Client: The target is a thioredoxin domain-containing protein from leotiomyceta: MEEISDFPQYLKASNADGTHILEATAPWCSQCKAIAPFVEKLTKKYPEARFYNYNTDTALQIAQELGANQMPTFHIFKDGELKDSITGAHGKKLEEAVAKNYDGRVEDVE

The starting nanobody is: QVQLVESGGGLVQAGGSLRLSCAASGFTSNNYRMNWFRRAPGKEREFVAAILWISGSAFYTDSVQGRFTISRDHAKNTVSLQMNSLRPEDTAVYYCAAIVRRGGLLKSYWGQGTRVTVSA

The predicted pose of the binder on its target:
């Protein structure tokens, strides 16, 4: 999972073609740590999607633009448009949002 | 409704300069970000520059840092991109875009684009 640390990196990721998922995180976020294994599974199941995180304590302009008041929050971008935001460590909801906005190959994951 | 119209594109020799302008109309809020993107033939859309309307903070992709300057004019409701030291690699259609937070989401408005050709 790639870390986004400044606004130009965010602009590049969020405006790229394809499916891009940006996770709002913080070092103190226990729920972010709890969902991390599920997110890792998703990266393998949806290999044509790109997954990123940003630290809401340091990437202030990204956090302000996206309005992430709770962690984790997952922002689903498709072809440069924000399609959905999933607040909280809700793996099933997150996967449903990713799948809805993904038109690539889906891999089997055990 | 919301309309963005780019101008200022054209043909220029390498090392030259062009100034792009984007006239914006139809906005009812001042809480937005203005952007320039570009698309070269056969390539995906690339972020070039952004400016936050309220603060005036500007951001650039690495390849244009130090050569391009984004600016805004509150009175004319325009955003400009001054492009200096142009290279053939800067050849693209340049698009002005506005990103507005609305209803908890980000909404994008795009102009039709202006073509910039930089000859060797």
């Amino acid at each position: 999972m790639e870390e986004i640390s400044d606004f130009p990196q965010y602009l590049k990721a969020s405006n790229a073609d394809g499916t891009h998922i940006l996770e709002a995180t913080a070092p103190w976020c226990s729920q972010c740590k709890a969902i991390a294994p599920f997110v890792e599974k998703l990266t393998k199941k949806y290999p044509e999607a790109r997954f990123y995180n940003y630290n809401t304590d340091t990437a202030l302009q990204i956090a302000q633009e996206l309005g992430a008041n709770q962690m984790p929050t997952f922002h689903i971008f498709k072809d440069g448009e924000l399609k959905d935001s999933i607040t909280g460590a809700h793996g099933k909801k997150l996967e449903e949002a990713v799948a809805k906005n993904y038109d690539g190959r889906v891999e089997d994951v055990e | 409704q919301v309309q963005l119209v780019e101008s200022g594109g054209g043909l220029v020799q390498a090392g030259g300069s062009l100034r792009l302008s984007c006239a914006a109309s139809g906005f009812t809020s001042n809480n937005y970000r203005m952007n320039w993107f570009r698309r070269a033939p056969g390539k995906e859309r690339e972020f070039v520059a952004a400016i936050l309307w309220i603060s005036g903070s500007a951001f650039y992709t690495d390849s244009v840092q130090g050569r391009f300057t984004i600016s805004r004019d509150h009175a004319k409701n325009t955003v400009s991109l001054q492009m200096n030291s142009l290279r053939p690699e800067d050849t693209a259609v340049y698009y002005c875009a506005a990103i507005v937070r609305r209803g908890g989401l980000l909404k994008s408005y795009w102009g039709q684009g202006t073509r910039v050709t930089v000859s060797a």

Consultant: All structures and binding effects here are predicted rather than measured, and they may be mistaken.

Client: Numbering straight along each chain, if the binder gets G104→T + S108→A, would you call it stronger or weaker?

Consultant: Stronger, by prediction. Both sit in CDR3. S108 only grazes target G80, whereas A108 rests against target E81 and makes a backbone hydrogen bond to it. G104 has no stable contact, and T104 brushes target L82 and S85. The new bond may secure the loop, but neither mutation can be credited alone. Both enter the template, the best design so far, on which each step builds.

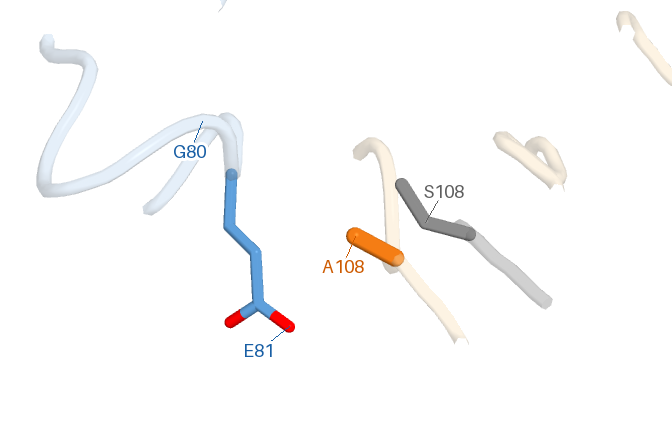
S108→A is shown with target G80 and E81, with the old side chain gray, the new one orange and target residues blue. The close-ups each come from a single predicted structure, whose polar contacts are dashed; the text follows the consensus of the predictions, so the two can differ.

Client: Can you tell me whether binding gets worse or better with F59→H + L105→Q?

Consultant: Much worse, most likely. In the template, F59 in CDR2 lies against target F7, P8 and Q61, and L105 in CDR3 against target K83. The variant has no reliable predicted placement. Making both side chains more polar plausibly costs hydrophobic packing, though their effects can't be separated.

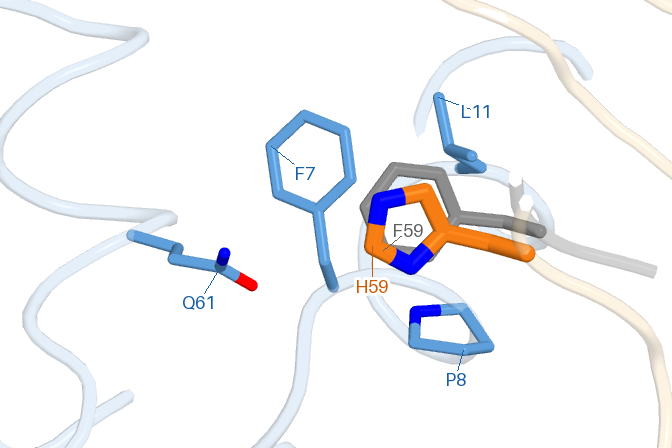
F59→H is shown with target F7, P8, L11 and Q61.

Client: Does R33→W help or hurt?

Consultant: It hurts predicted binding badly. R33 in CDR1 leans on target F7 and L11 and forms a salt bridge with target E65. Tryptophan is rigid, bulky and uncharged, so it probably can't fill both roles, but the complex is too uncertain to show its contacts.

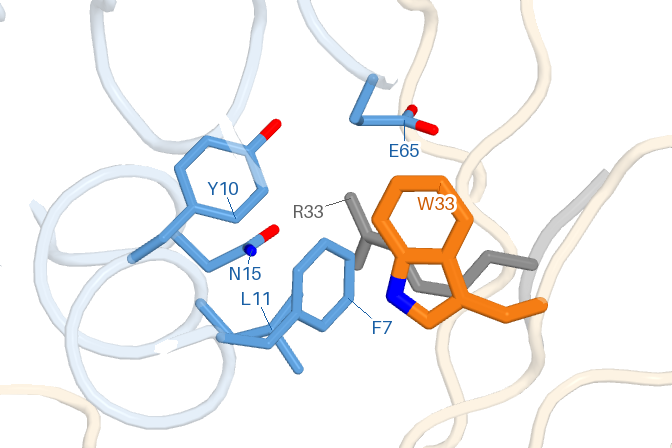
R33→W is shown with target F7, L11 and E65.

Client: How does binding shift, if at all, with R33→K + A108→K?

Consultant: It is predicted to shift far downward, with no dependable bound arrangement. Lysine keeps the charge at binder position 33 but has less reach and fewer hydrogen-bond donors for target E65. At 108, it puts a long chain where alanine sits against target E81. Either mutation could be responsible.

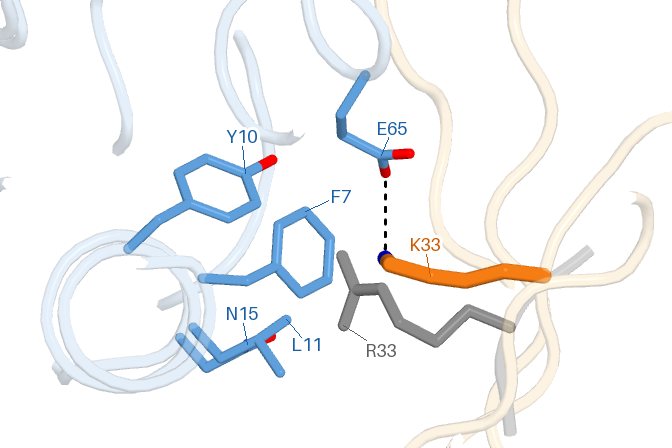
R33→K is shown with target F7, L11 and E65.

Client: With L106→F + A108→K, would you call the result a stronger or weaker binder?

Consultant: Far weaker, as modelled. In the template's CDR3, L106 touches target E65, F77 and L82, and its backbone hydrogen-bonds to that of L82. A108 bonds to target E81 next door. Enlarging both might disturb this close approach, but the variant can't be placed confidently, and this step doesn't separate the two.

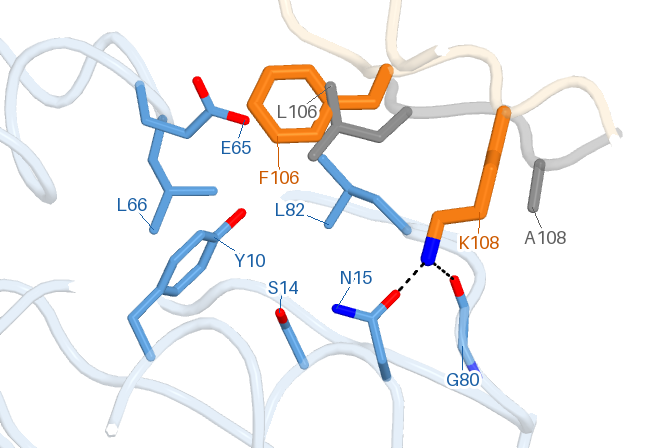
L106→F + A108→K is shown with target N15, E65, L66, G80 and L82.

Client: Does binding get worse or better with R33→Q?

Consultant: Much worse, most likely. Glutamine can hydrogen-bond, but it is shorter than arginine and neutral, so it cannot keep the salt bridge to target E65. That explanation is an inference from chemistry, since no trustworthy structure emerges.

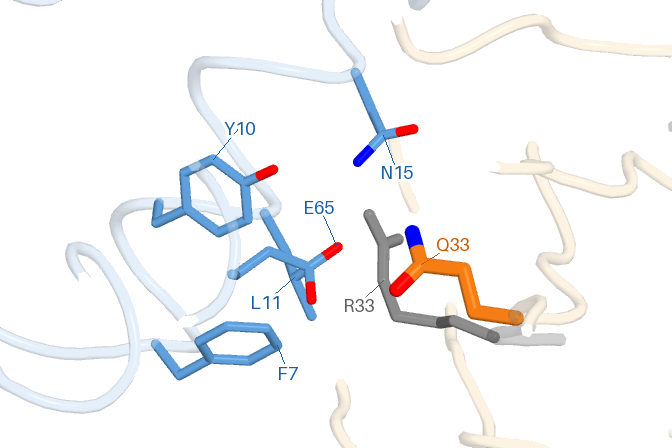
R33→Q is shown with target F7, L11 and E65.

Client: Does R33→H help or hurt?

Consultant: It hurts in the prediction, though less than tryptophan or glutamine. Histidine still touches target F7, but loses L11 and trades the E65 salt bridge for a hydrogen bond. In the binder's framework, F47 gains contact with target P8 and K12, while R45 loses its bond to the backbone of target D79. Histidine seems to do only part of arginine's job.

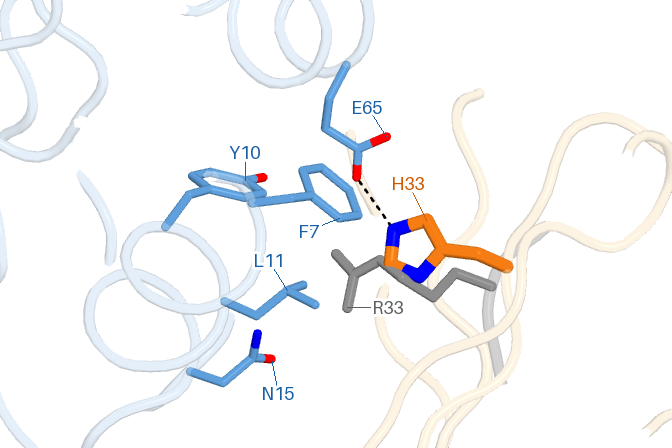
R33→H is shown with target F7, L11 and E65.

Client: Could you tell me how binding shifts, if at all, with L106→F alone?

Consultant: It shifts upward in the prediction, and F106 joins the template. The ring keeps leucine's contacts with target E65, F77 and L82, preserves the backbone bond, and also reaches target L66. It probably fills this largely hydrophobic patch more completely. That points to A108→K as the liability when the two are combined.

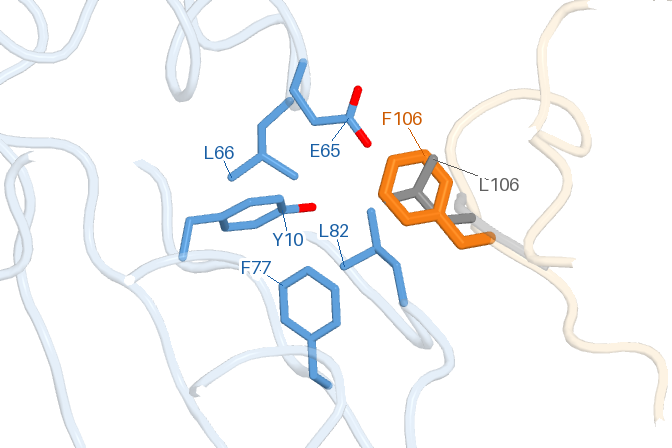
L106→F is shown with target E65, L66, F77 and L82.

Client: If R102→V + A108→M were made, would the binder be stronger or weaker?

Consultant: Much weaker, by prediction. Neither residue at CDR3 position 102 holds a contact with the target. M108 lies against target G80 and E81 but lacks alanine's backbone bond, and binder K107 loses its salt bridge to E81. Methionine may be displacing the loop, although an indirect effect of R102→V remains possible.

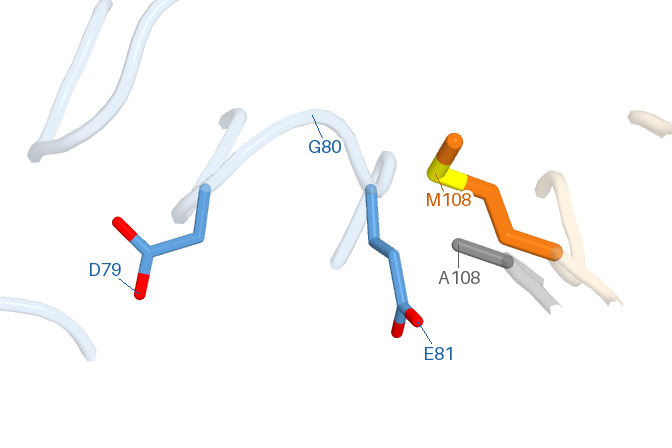
A108→M is shown with target D79, G80 and E81.

Client: Is binding worse or better with the R101→N variant?

Consultant: Far worse, most likely. R101 in CDR3 hydrogen-bonds to the backbone of target E65, putting a positive charge near an acidic residue. Asparagine presumably lacks the reach and charge to substitute, though the variant's position on the target is unresolved.

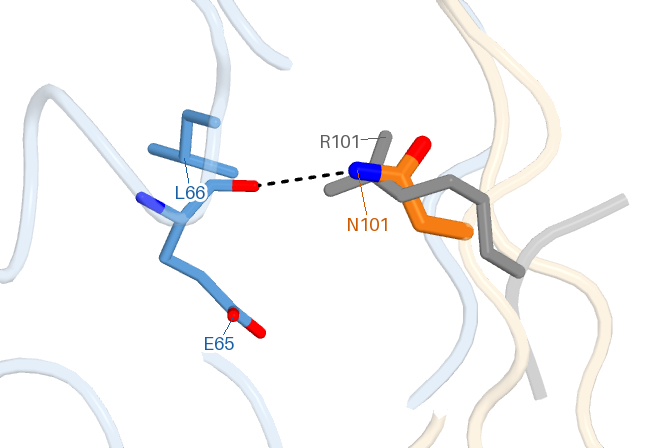
R101→N is shown with target E65 and L66.

Client: Does R33→Y help or hurt?

Consultant: It is expected to hurt a great deal. In this template R33 rests on target L11, and tyrosine touches both L11 and E65. Binder F59 exchanges target L11 for Q61, and binder K107 gains contact with target E81, but A108 loses its backbone bond there. Local packing doesn't explain the drop. The missing positive charge and that lost bond may.

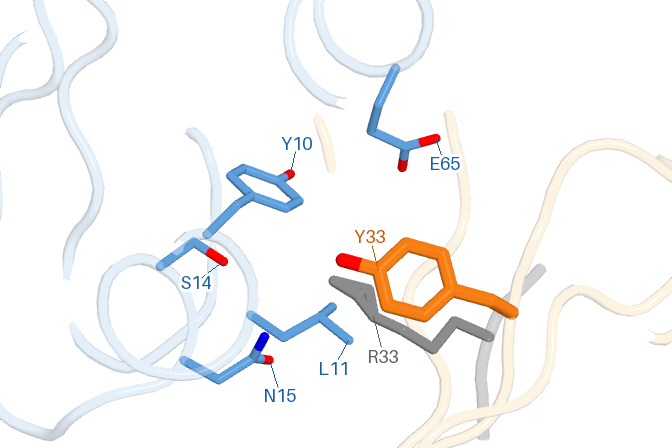
R33→Y is shown with target Y10, L11, N15 and E65.

Client: Which way, if at all, does binding shift with L52→F + I99→T?

Consultant: Upward, as computed, so both enter the template. Position 52 in CDR2 meets target F7 before and after, now with an aromatic ring. I99 in CDR3 skims target N15 and G80, and T99 skims only N15. Binder R45 also gains a hydrogen bond to the backbone of N15. Ring-to-ring packing or the smaller, polar residue at 99 could help, but neither is isolated.

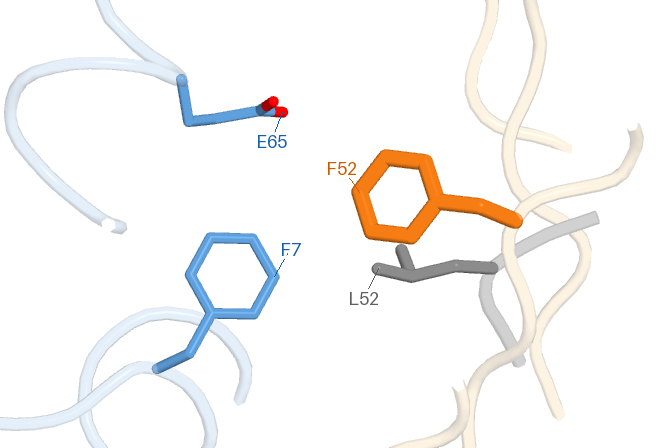
L52→F is shown with target F7 and E65.

Client: Would you call the binder stronger or weaker after R101→Y + A108→R?

Consultant: Far weaker, as modelled. R101 now has both a backbone contact and a salt bridge with target E65. Tyrosine touches and hydrogen-bonds to E65 but offers no charge. R108 bonds to target N15 and the G80 backbone, giving up alanine's hold on E81. Binder R33 and F59 also come away from target L11, and binder R45 loses packing with target D17. The new bonds, and a contact between binder F106 and target F77, apparently don't compensate.

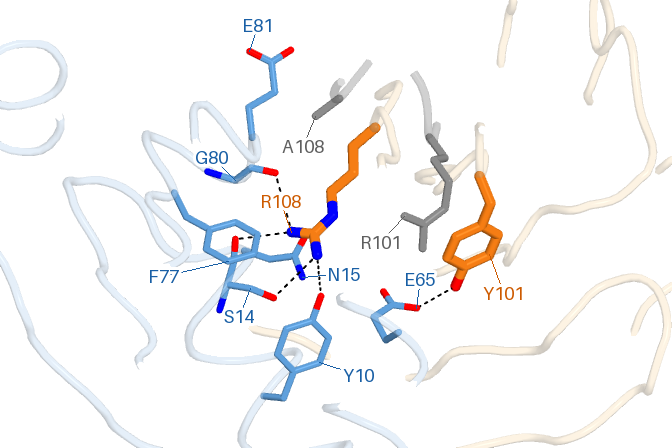
R101→Y + A108→R is shown with target N15, E65, G80 and E81.

Client: Can you tell me whether binding gets worse or better with T104→R + A108→K?

Consultant: Much worse, most likely. Binder position 104 just brushes target L82 either way. K108 keeps the backbone bond to target E81, but its packing moves to N15 and G80, and it hydrogen-bonds to N15. Meanwhile binder R45 loses its bond to N15 and its packing with target D17. Lysine may be crowding R45, though T104→R could contribute.

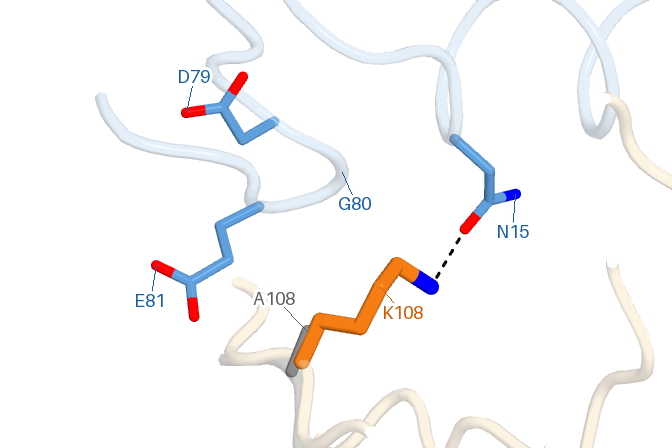
A108→K is shown with target N15, D79, G80 and E81.

Client: Does I54→A + F106→Y help or hurt?

Consultant: It hurts predicted binding. Position 54 in CDR2 has no lasting target contact in either form. Y106 keeps phenylalanine's contacts with target E65, L66 and L82 and adds hydrogen bonds to E65, so the contacts don't account for the loss. Burying a hydroxyl may cost more than those bonds repay, or I54→A may alter its own loop.

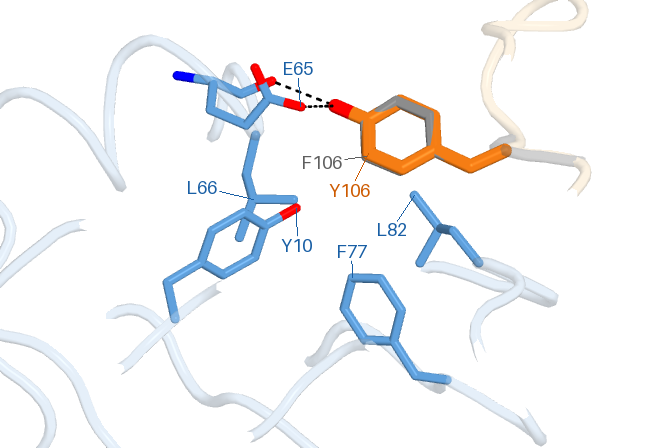
F106→Y is shown with target E65, L66, F77 and L82.

Client: How, if at all, does R101→A + L105→F shift binding?

Consultant: Sharply downward, by prediction. A101 loses both of arginine's links to target E65. L105 lies against target L82 and K83, while F105 only grazes L82. Binder F106 and A108 lose their backbone bonds to target L82 and E81, and binder F59 leaves target L11. Binder R33 and R45 pick up contacts with target F7 and D79 respectively, but CDR3 appears to loosen, and either mutation could contribute.

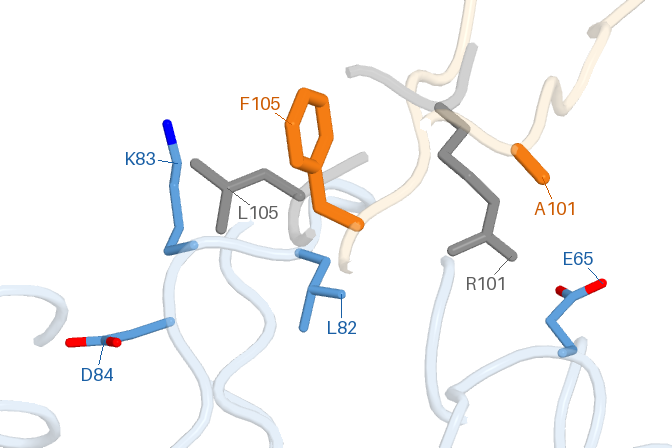
R101→A + L105→F is shown with target E65, L82 and K83.

Client: If S29→N were made, would you call the result stronger or weaker?

Consultant: Neither; predicted binding is comparable to before. This CDR1 position has no consistent target contact as serine or asparagine, which probably explains the indifference. The template keeps S29.

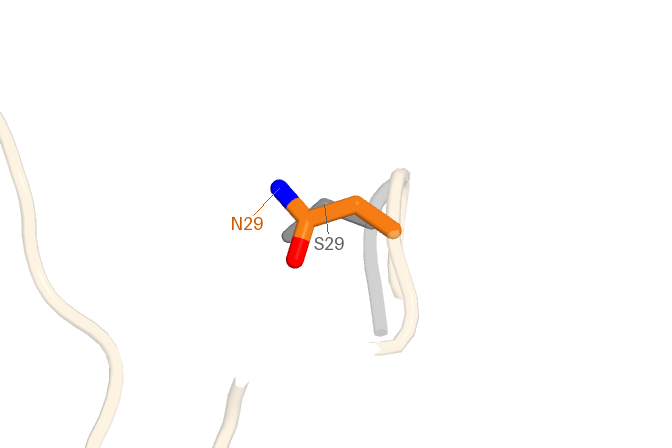
S29→N is shown with no target residue close enough to draw.

Client: Which design is best overall?

Consultant: The one carrying L52→F + I99→T + G104→T + L106→F + S108→A. It is predicted to bind far better than the start, with a confidently modelled interface: QVQLVESGGGLVQAGGSLRLSCAASGFTSNNYRMNWFRRAPGKEREFVAAIFWISGSAFYTDSVQGRFTISRDHAKNTVSLQMNSLRPEDTAVYYCAATVRRGTLFKAYWGQGTRVTVSA

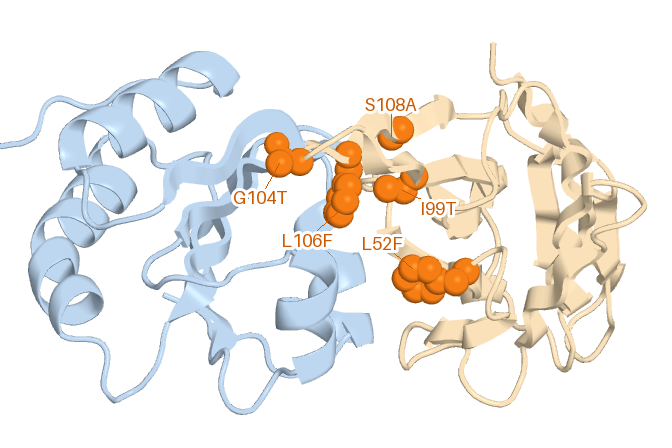
The final complex is shown with the target pale blue, the binder pale orange and the side chains that differ from the start as orange spheres.

Client: What does this target want from a binder?

Consultant: The predictions favor arginine at binder positions 33 and 101, both forming salt bridges with target E65 in the final design. Framework R39 and R45 pair similarly with target D17, though neither is varied.

They also favor hydrophobic packing in two places. Binder F47, F52 and F59 cover the target helix bearing F7, P8, L11 and K12, with binder F37 against target N15. In CDR3, F106 reaches target L66 and L82, the only gain traced to a single mutation, while L105 lies along target L82 and K83. Backbone bonds from binder 106 and 108 to the target strand at L82 and E81 appear to hold that loop, with small alanine preferred at 108.

The predictions argue against replacing R33 or R101, and against lysine, methionine or arginine at 108. More polar residues at 59 and 106 and replacements of L105 also look unfavorable. Apart from the two arginines, those warnings rest on paired mutations. An added hydrogen bond is not enough in itself to improve predicted binding, especially when existing contacts are given up for it.